Mutating a minibinder against SecD

The target is preprotein translocase subunit SecD from Pseudomonadota, possibly a single domain of it.

Target sequence: MKASDILPDDVNSTYFAGLNVRKGTVAAFLHNARTWSESTSEEERAKAERDIIESLPALRALGLFDVLAIKDARLCALVNAH

Starting binder: SLEERREKLLKKIEELQKKLYKELPNEVKIDFGAEYAEAAKFFSKEELQKMYAQGLFIPLEYIKKFPKKDREELDKLHKEYEKIDKELN

Predicted complex (target, then binder):
């Protein structure tokens, strides 16, 4: 899921779209994190990396990293660099 | 080389994590509490179990139970890894 969805408003529509998109955003992040960490395909890892980076503002606004820590050092370095 | 230094730091992180994480349960139980009740609405229990089983993530409340000295060492190693990793990318 990309950040290509258009948000209609700054506060209210971000929250409503964020409810469905944020739930899908977490699931997509988990999938991308697995792909980035485990895939043997350079193409799959590169796409997963871009999608992870693009999702970070939404994940932070959602507060994901206030309840979960990244155990994997390589993934942690990627997230903290962006 | 920087690549060799990065690999050595990764191994040190993995050794410390192996020590700290050996006592963690196989299944995750997350109590979001009142402070995180709104955040909990965005996470399914099934997704959290999958995240934990993959070994990429750990509930932050479990980290808080580690001895302070070990948490600080782990943070230091992560920061050193990140610095070298940034130089290589």
């Amino acid at each position: 899921m990309k950040a290509s969805d258009i948000l209609p408003d700054d506060v209210n529509s971000t929250y409503f779209a964020g409810l469905n998109v944020r739930k899908g955003t977490v699931a997509a992040f988990l999938h991308n994190a697995r792909t980035w960490s485990e895939s043997t395909s350079e193409e799959e890892r590169a796409k997963a990396e871009r999608d992870i980076i693009e999702s970070l503002p939404a994940l932070r606004a959602l507060g994901l990293f206030d309840v979960l820590a990244i155990k994997d050092a390589r993934l942690c370095a990627l997230v903290n660099a962006h | 080389s920087l690549e060799e230094r990065r690999e050595k730091l990764l191994k040190k992180i993995e050794e410390l994590q192996k020590k700290l994480y050996k006592e963690l349960p196989n299944e995750v139980k997350i109590d979001f509490g009142a402070e995180y009740a709104e955040a909990a609405k965005f996470f399914s229990k099934e997704e959290l179990q999958k995240m934990y089983a993959q070994g990429l993530f750990i509930p932050l409340e479990y980290i808080k139970k580690f001895p302070k000295k070990d948490r600080e060492e782990l943070d230091k190693l992560h920061k050193e890894y990140e610095k070298i990793d940034k130089e290589l990318n």

Every structure here is modelled, and every verdict on binding comes from a predicted score for the interface, not from a measurement.

1. I30W/L56E comes out far behind the starting binder in the prediction. The binder's loop residue Leu56 lay against target Ala33 and Asp72, while Ile30 only grazed target Leu68. The candidate has no reliable pose, so contacts cannot explain the result. The starting binder remains the reference, the best design so far and the base for the next candidate.

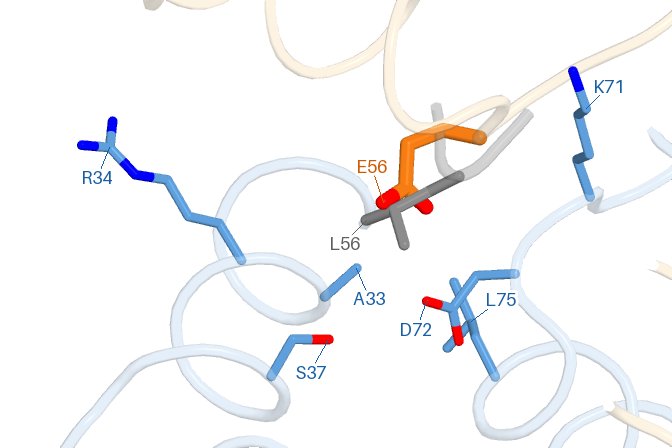
L56E near target Ala33, Arg34 and Asp72, with the old side chain gray, the new one orange and target residues blue. Each close-up shows one of several predicted models, with close polar atoms joined by dashes; the text goes by what most predictions agree on, which may be fewer bonds.

2. I30W/L60I/H78F is superior by the score and becomes the reference. The binder's larger Trp30 rests on target Leu68. Ile60, in helix 4, keeps leucine's contacts with target Asp66 and Val67 and adds Leu68 and Ala69. Phe78, in helix 5, extends histidine's contact with target Ala73 to Cys76. Fuller nonpolar coverage probably helps, though no mutation can be credited individually.

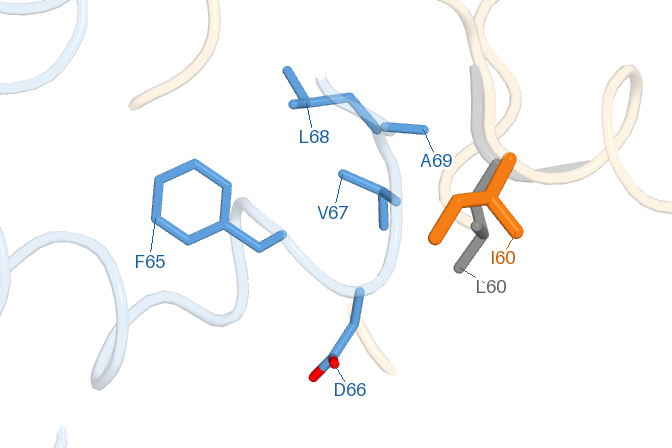
L60I beside target residues Phe65 to Ala69.

3. E38K/M51I comes out ahead in the prediction, and both mutations are carried forward. In binder helix 2, position 38 trades target Phe16 for Leu62 and Gly63. In helix 3, Met51 touched target Leu30 and Arg34, whereas Ile51 meets Val26, Leu64 and Leu68. That wholly hydrophobic patch plausibly suits a branched aliphatic side chain.

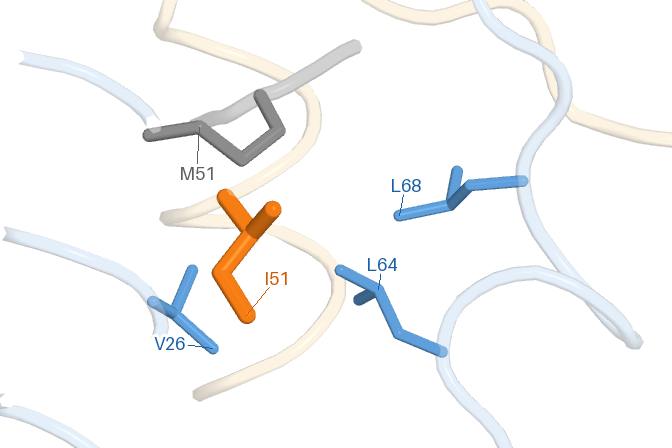
M51I with target Val26, Leu64 and Leu68, the old binder overlaid on the new pose.

4. A39G/L48T/F57L is far inferior by the score. The binder's Phe57, on its strand, spanned target Phe29, Leu30, Leu68, Ala69 and Ile70; leucine retains only Leu30. Binder Gly39 gives up alanine's contacts with target Gly63 and Val67, Thr48 finds no stable partner, and the pose moves. Loss of hydrophobic bulk is a likely cause.

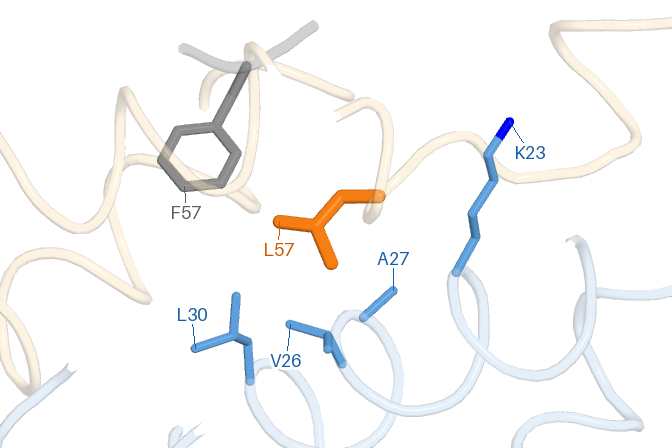
F57L near target Val26 and Leu30, the old binder overlaid on the new pose.

5. F57W/I63E falls behind the reference in the prediction. Binder Trp57 reaches further, to target Ala33 and Leu75, and position 63 still just brushes target Ala69. However, binder Ile60 loses its backbone hydrogen bond to target Val67. The larger ring may disturb the backbone pairing, although the new charge could also matter.

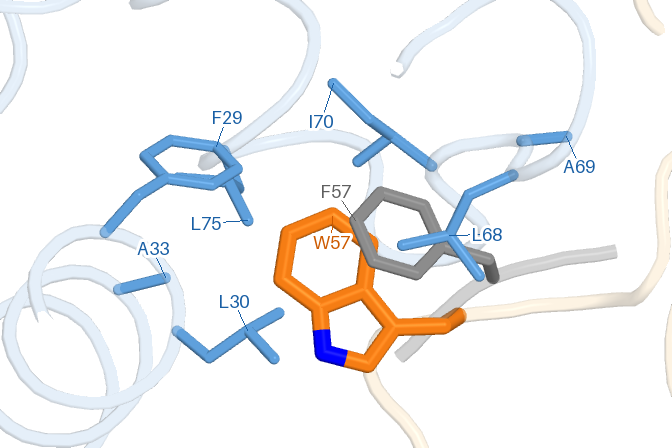
F57W among target Phe29, Leu30, Ala33, Leu68, Ile70 and Leu75.

6. By the score, E35R/F43L/F78S is far inferior. It yields no dependable pose. The binder's Phe43 covered target Val26, Leu62 and Leu64, and Phe78 covered Ala73 and Cys76, while Glu35 was peripheral. Removing both rings may strip too much nonpolar surface.

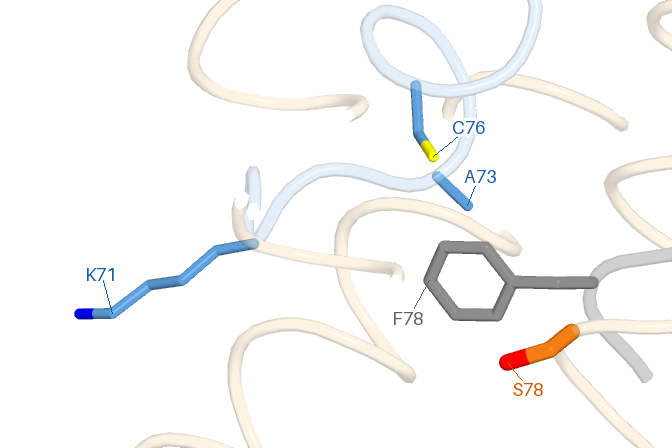
F78S near target Ala73 and Cys76, the candidate overlaid on the reference pose.

7. W30I/L56E/I60A comes out far behind in the prediction. Binder Ile30 no longer reaches target Leu68, and Ala60 gives up Asp66 and Ala69. Binder Glu56 keeps the backbone bond to target Lys71 but loses leucine's contacts with Leu30 and Arg34. The binder shifts, perhaps because the side chains at both 30 and 60 have shrunk.

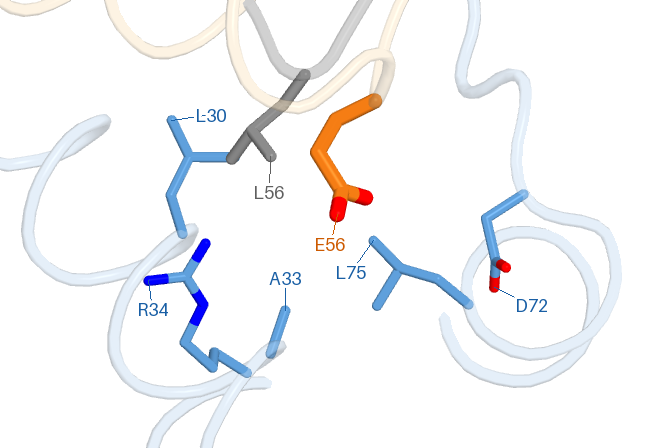
L56E near target Leu30, Ala33 and Arg34.

8. The prediction puts Y36K/I51Q/Q54I far behind. No trustworthy pose emerges. In the reference, binder Tyr36 touches target Val67, Gln54 touches Leu30, and Ile51 sits on the Val26 patch. Charged Lys36 and polar Gln51 would presumably be poor partners for these nonpolar surfaces.

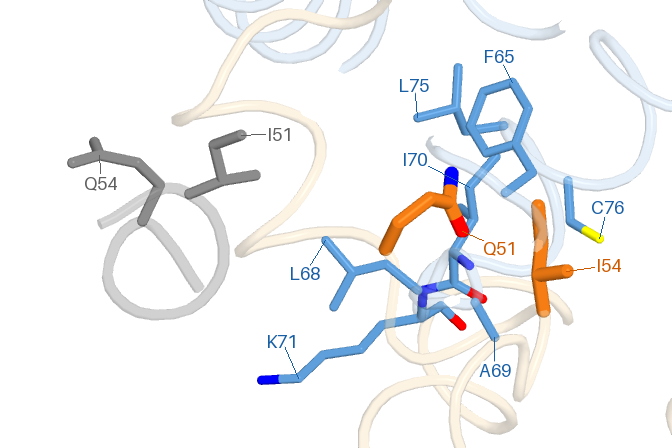
I51Q and Q54I with target residues including Leu68, Ile70 and Leu75, the candidate overlaid on the reference pose.

9. Y36F/K38E/I51M/I60K is inferior by the score. Binder Phe36 adds target Asp66, and Lys60 gains a hydrogen bond to the backbone of target Phe65 while losing Leu68 and Ala69. The two reversions also cost contacts: Glu38 has no stable partner, and Met51 leaves the Val26 patch for Leu30. The gains apparently fail to offset the lost packing.

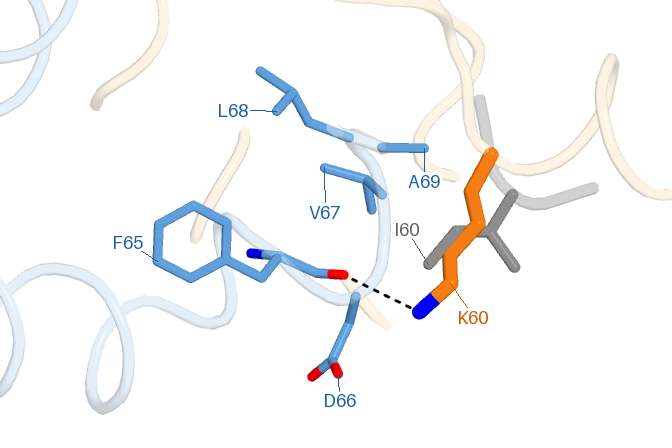
I60K beside target residues Phe65 to Ala69.

10. W30I/I58L lands far behind in the prediction. On the binder's strand, Ile58 made a backbone hydrogen bond with target Ala69 and leaned on Lys71. The pose changes, leaving Leu58 only grazing target Lys23 and Ile30 without a lasting contact. Leucine favors strands less than isoleucine does, but losing the tryptophan could equally be responsible.

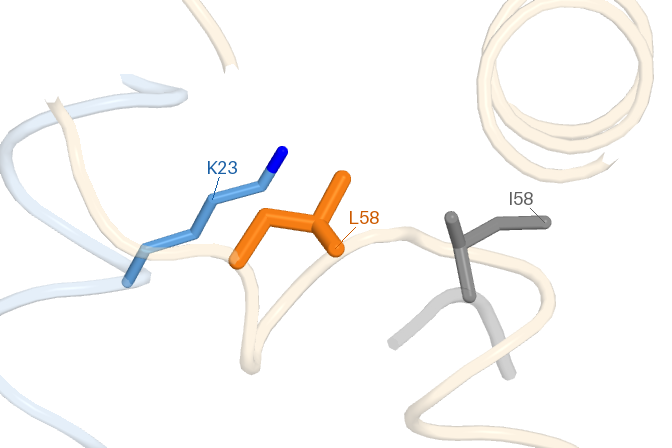
I58L near target Lys23, the old binder overlaid on the new pose.

11. K38R/L56I/I60M/I63F proves far inferior by the score. The model cannot place it with confidence. Binder Leu56 and Ile60 flank the strand and bond to the target backbone at Lys71 and Val67, so reshaping both may upset the pairing. The parts played by binder Arg38 and Phe63 are unresolved.

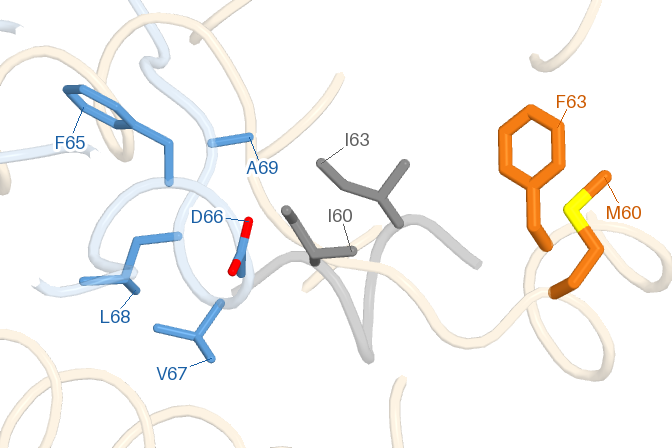
I60M and I63F beside target Phe65 to Ala69, the candidate overlaid on the reference pose.

12. I13V/L56M comes out far behind in the prediction, with no credible pose. The binder's Ile13, in helix 1, touched target Ala73, and Leu56 touched Leu30 and Arg34. Both mutations are conservative, and the contacts do not explain so large a drop.

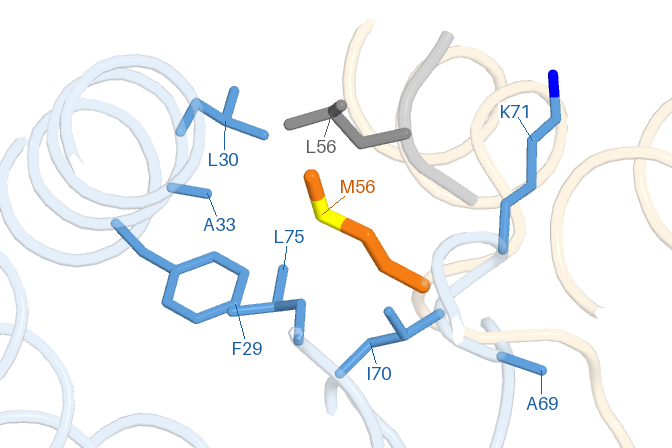
L56M near target Leu30, Ala33 and Lys71, the candidate overlaid on the reference pose.

13. N26K/E27K/L56E/F66L is superior by the score and becomes the reference. Binder Glu56 preserves the contact with target Leu30 and the backbone bond to Lys71, and now forms a salt bridge with Arg34. The other mutations lie in binder loops without stable target contacts, though they may act indirectly. The charge pair is a plausible benefit, but L56E also appeared in candidates 1 and 7, so its value seems to depend on context.

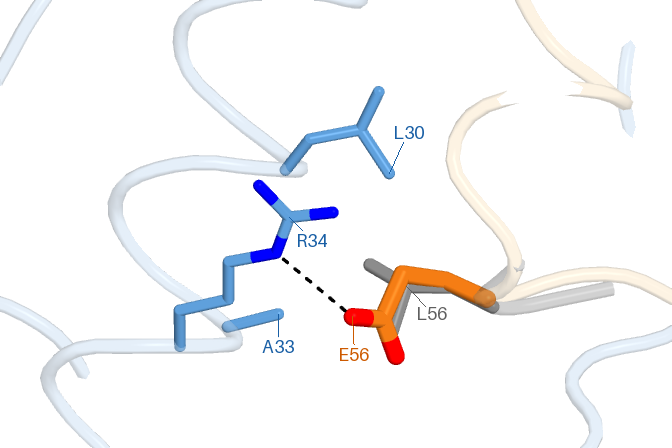
L56E with target Leu30, Ala33 and Arg34.

14. In the prediction, E47M/F57N falls far behind. Its pose is uncertain. Methionine cannot make the salt bridge that binder Glu47, in helix 3, formed with target Arg22. Small, polar asparagine is a poor substitute for binder Phe57 among target Phe29, Leu30, Leu64, Leu68 and Ile70. Either loss could be decisive.

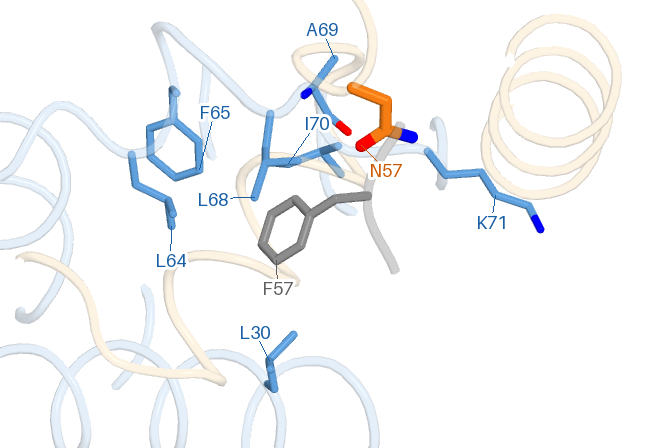
F57N among target Leu30, Leu64, Leu68 and Ile70, the candidate overlaid on the reference pose.

15. F42Y/E56K/I60V is far inferior by the score, and the binder settles differently. Its Lys56 loses the salt bridge, bringing a like charge to the position that faced target Arg34. Binder Val60 drops target Asp66 and Ala69. Binder Tyr42 exchanges target Leu62 and a hydrogen bond with Arg22 for Gly63 and Val67. Charge reversal and reduced packing may both contribute.

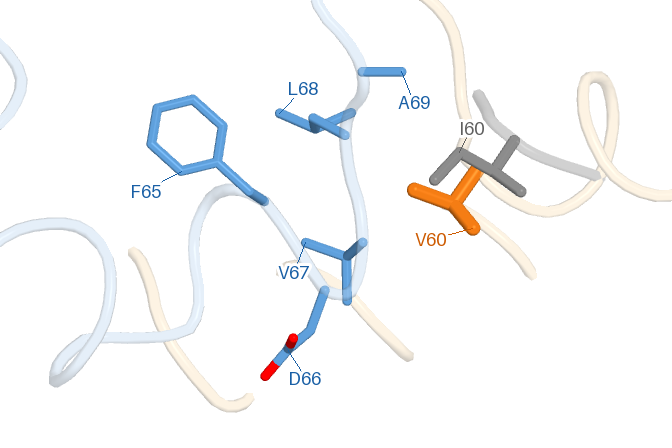
I60V beside target residues Phe65 to Ala69.

16. L48F/G55E/I58V/E82L comes out far behind in the prediction. Binder Phe48 still touches target Val67, Val58 keeps its bond to Ala69, and Glu55 gains a backbone hydrogen bond with Lys71. But binder Leu82, in helix 5, loses glutamate's hydrogen bond to target Asn80, Trp30 leaves target Leu68, and binder Glu14 approaches the like-charged target Asp72. These costs probably outweigh the new bond.

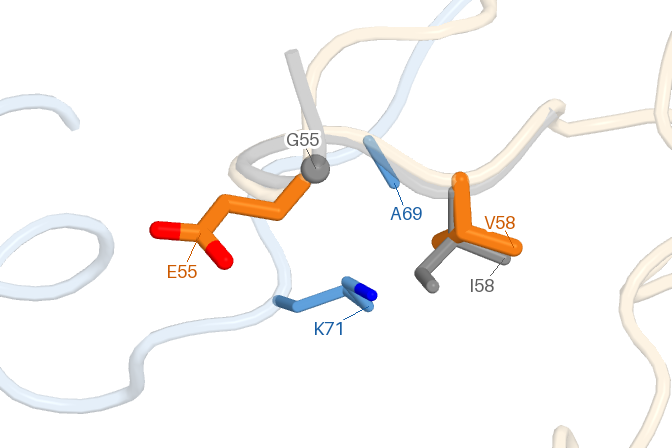
I58V and G55E with target Ala69 and Lys71.

17. By the score, F43W/I60E/Y81R is far inferior. No convincing pose is found. Tryptophan may crowd the site of binder Phe43 against target Val26, Leu62 and Leu64. Binder Glu60 would put an acid beside target Asp66, and Arg81 a positive charge where tyrosine lay against target Arg74.

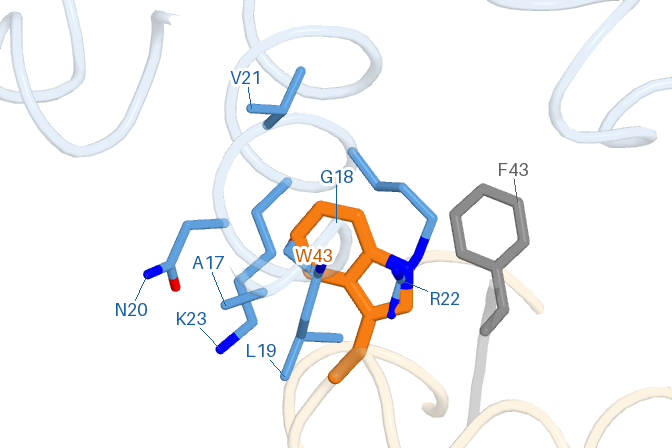
F43W near target residues Ala17 to Lys23, the candidate overlaid on the reference pose.

18. Q54I/I58F/P59H ends up far behind in the prediction, without a reliable pose. Binder Gln54 touched target Leu30 and made a backbone hydrogen bond with Arg34. Changing the neighboring strand residues Ile58 and Pro59 together may disturb the pairing with target Ala69, but the cause remains open.

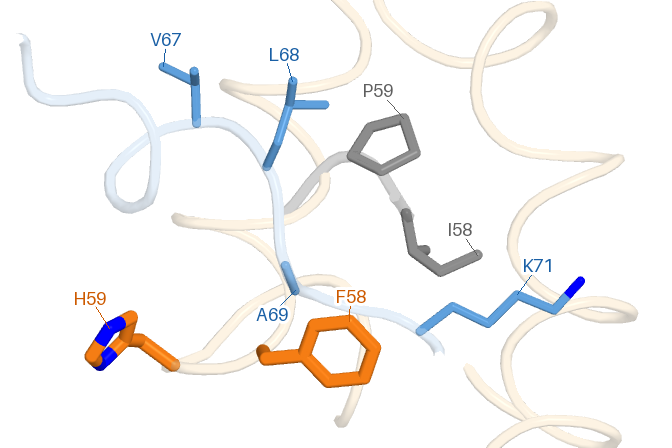
I58F and P59H beside target Val67, Leu68, Ala69 and Lys71, the candidate overlaid on the reference pose.

The best design is candidate 13, which carries N26K/E27K/I30W/E38K/M51I/L56E/L60I/F66L/H78F. It comes out far ahead of the starting binder in the prediction, with a confidently modelled interface.

Final binder: SLEERREKLLKKIEELQKKLYKELPKKVKWDFGAEYAKAAKFFSKEELQKIYAQGEFIPIEYIKKLPKKDREELDKLFKEYEKIDKELN

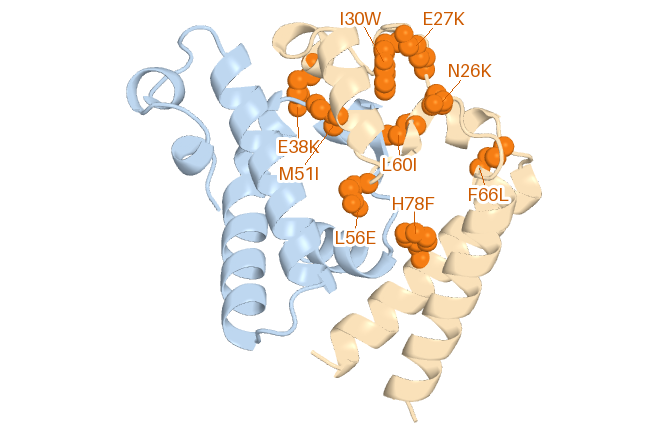
The final complex, with the target pale blue, the binder pale orange and the side chains that differ from the start as orange spheres.

The predictions favor a binder that pairs along the target's Leu68–Ile70 strand, with backbone bonds from binder positions 56, 58 and 60 to target Lys71, Ala69 and Val67. Around this pairing they favor well-fitted hydrophobic side chains: binder Phe57 against target Phe29, Leu30 and Ile70, Phe43 and Ile51 on the Val26 patch, and Trp30 and Ile60 at target Leu68. The binder's aromatic Phe78 and Tyr81 cover the target helix around Ala73.

At the rim, the favored design places binder Glu47 and Glu56 opposite target Arg22 and Arg34, Glu82 by target Asn80, and Lys38 by target Leu62 and Gly63. The predictions argue against resizing Phe57, shrinking Trp30 or Ile60, putting polar groups on the hydrophobic patches, and bringing like charges together. Because every candidate combines mutations, these preferences are inferences about side chains acting together.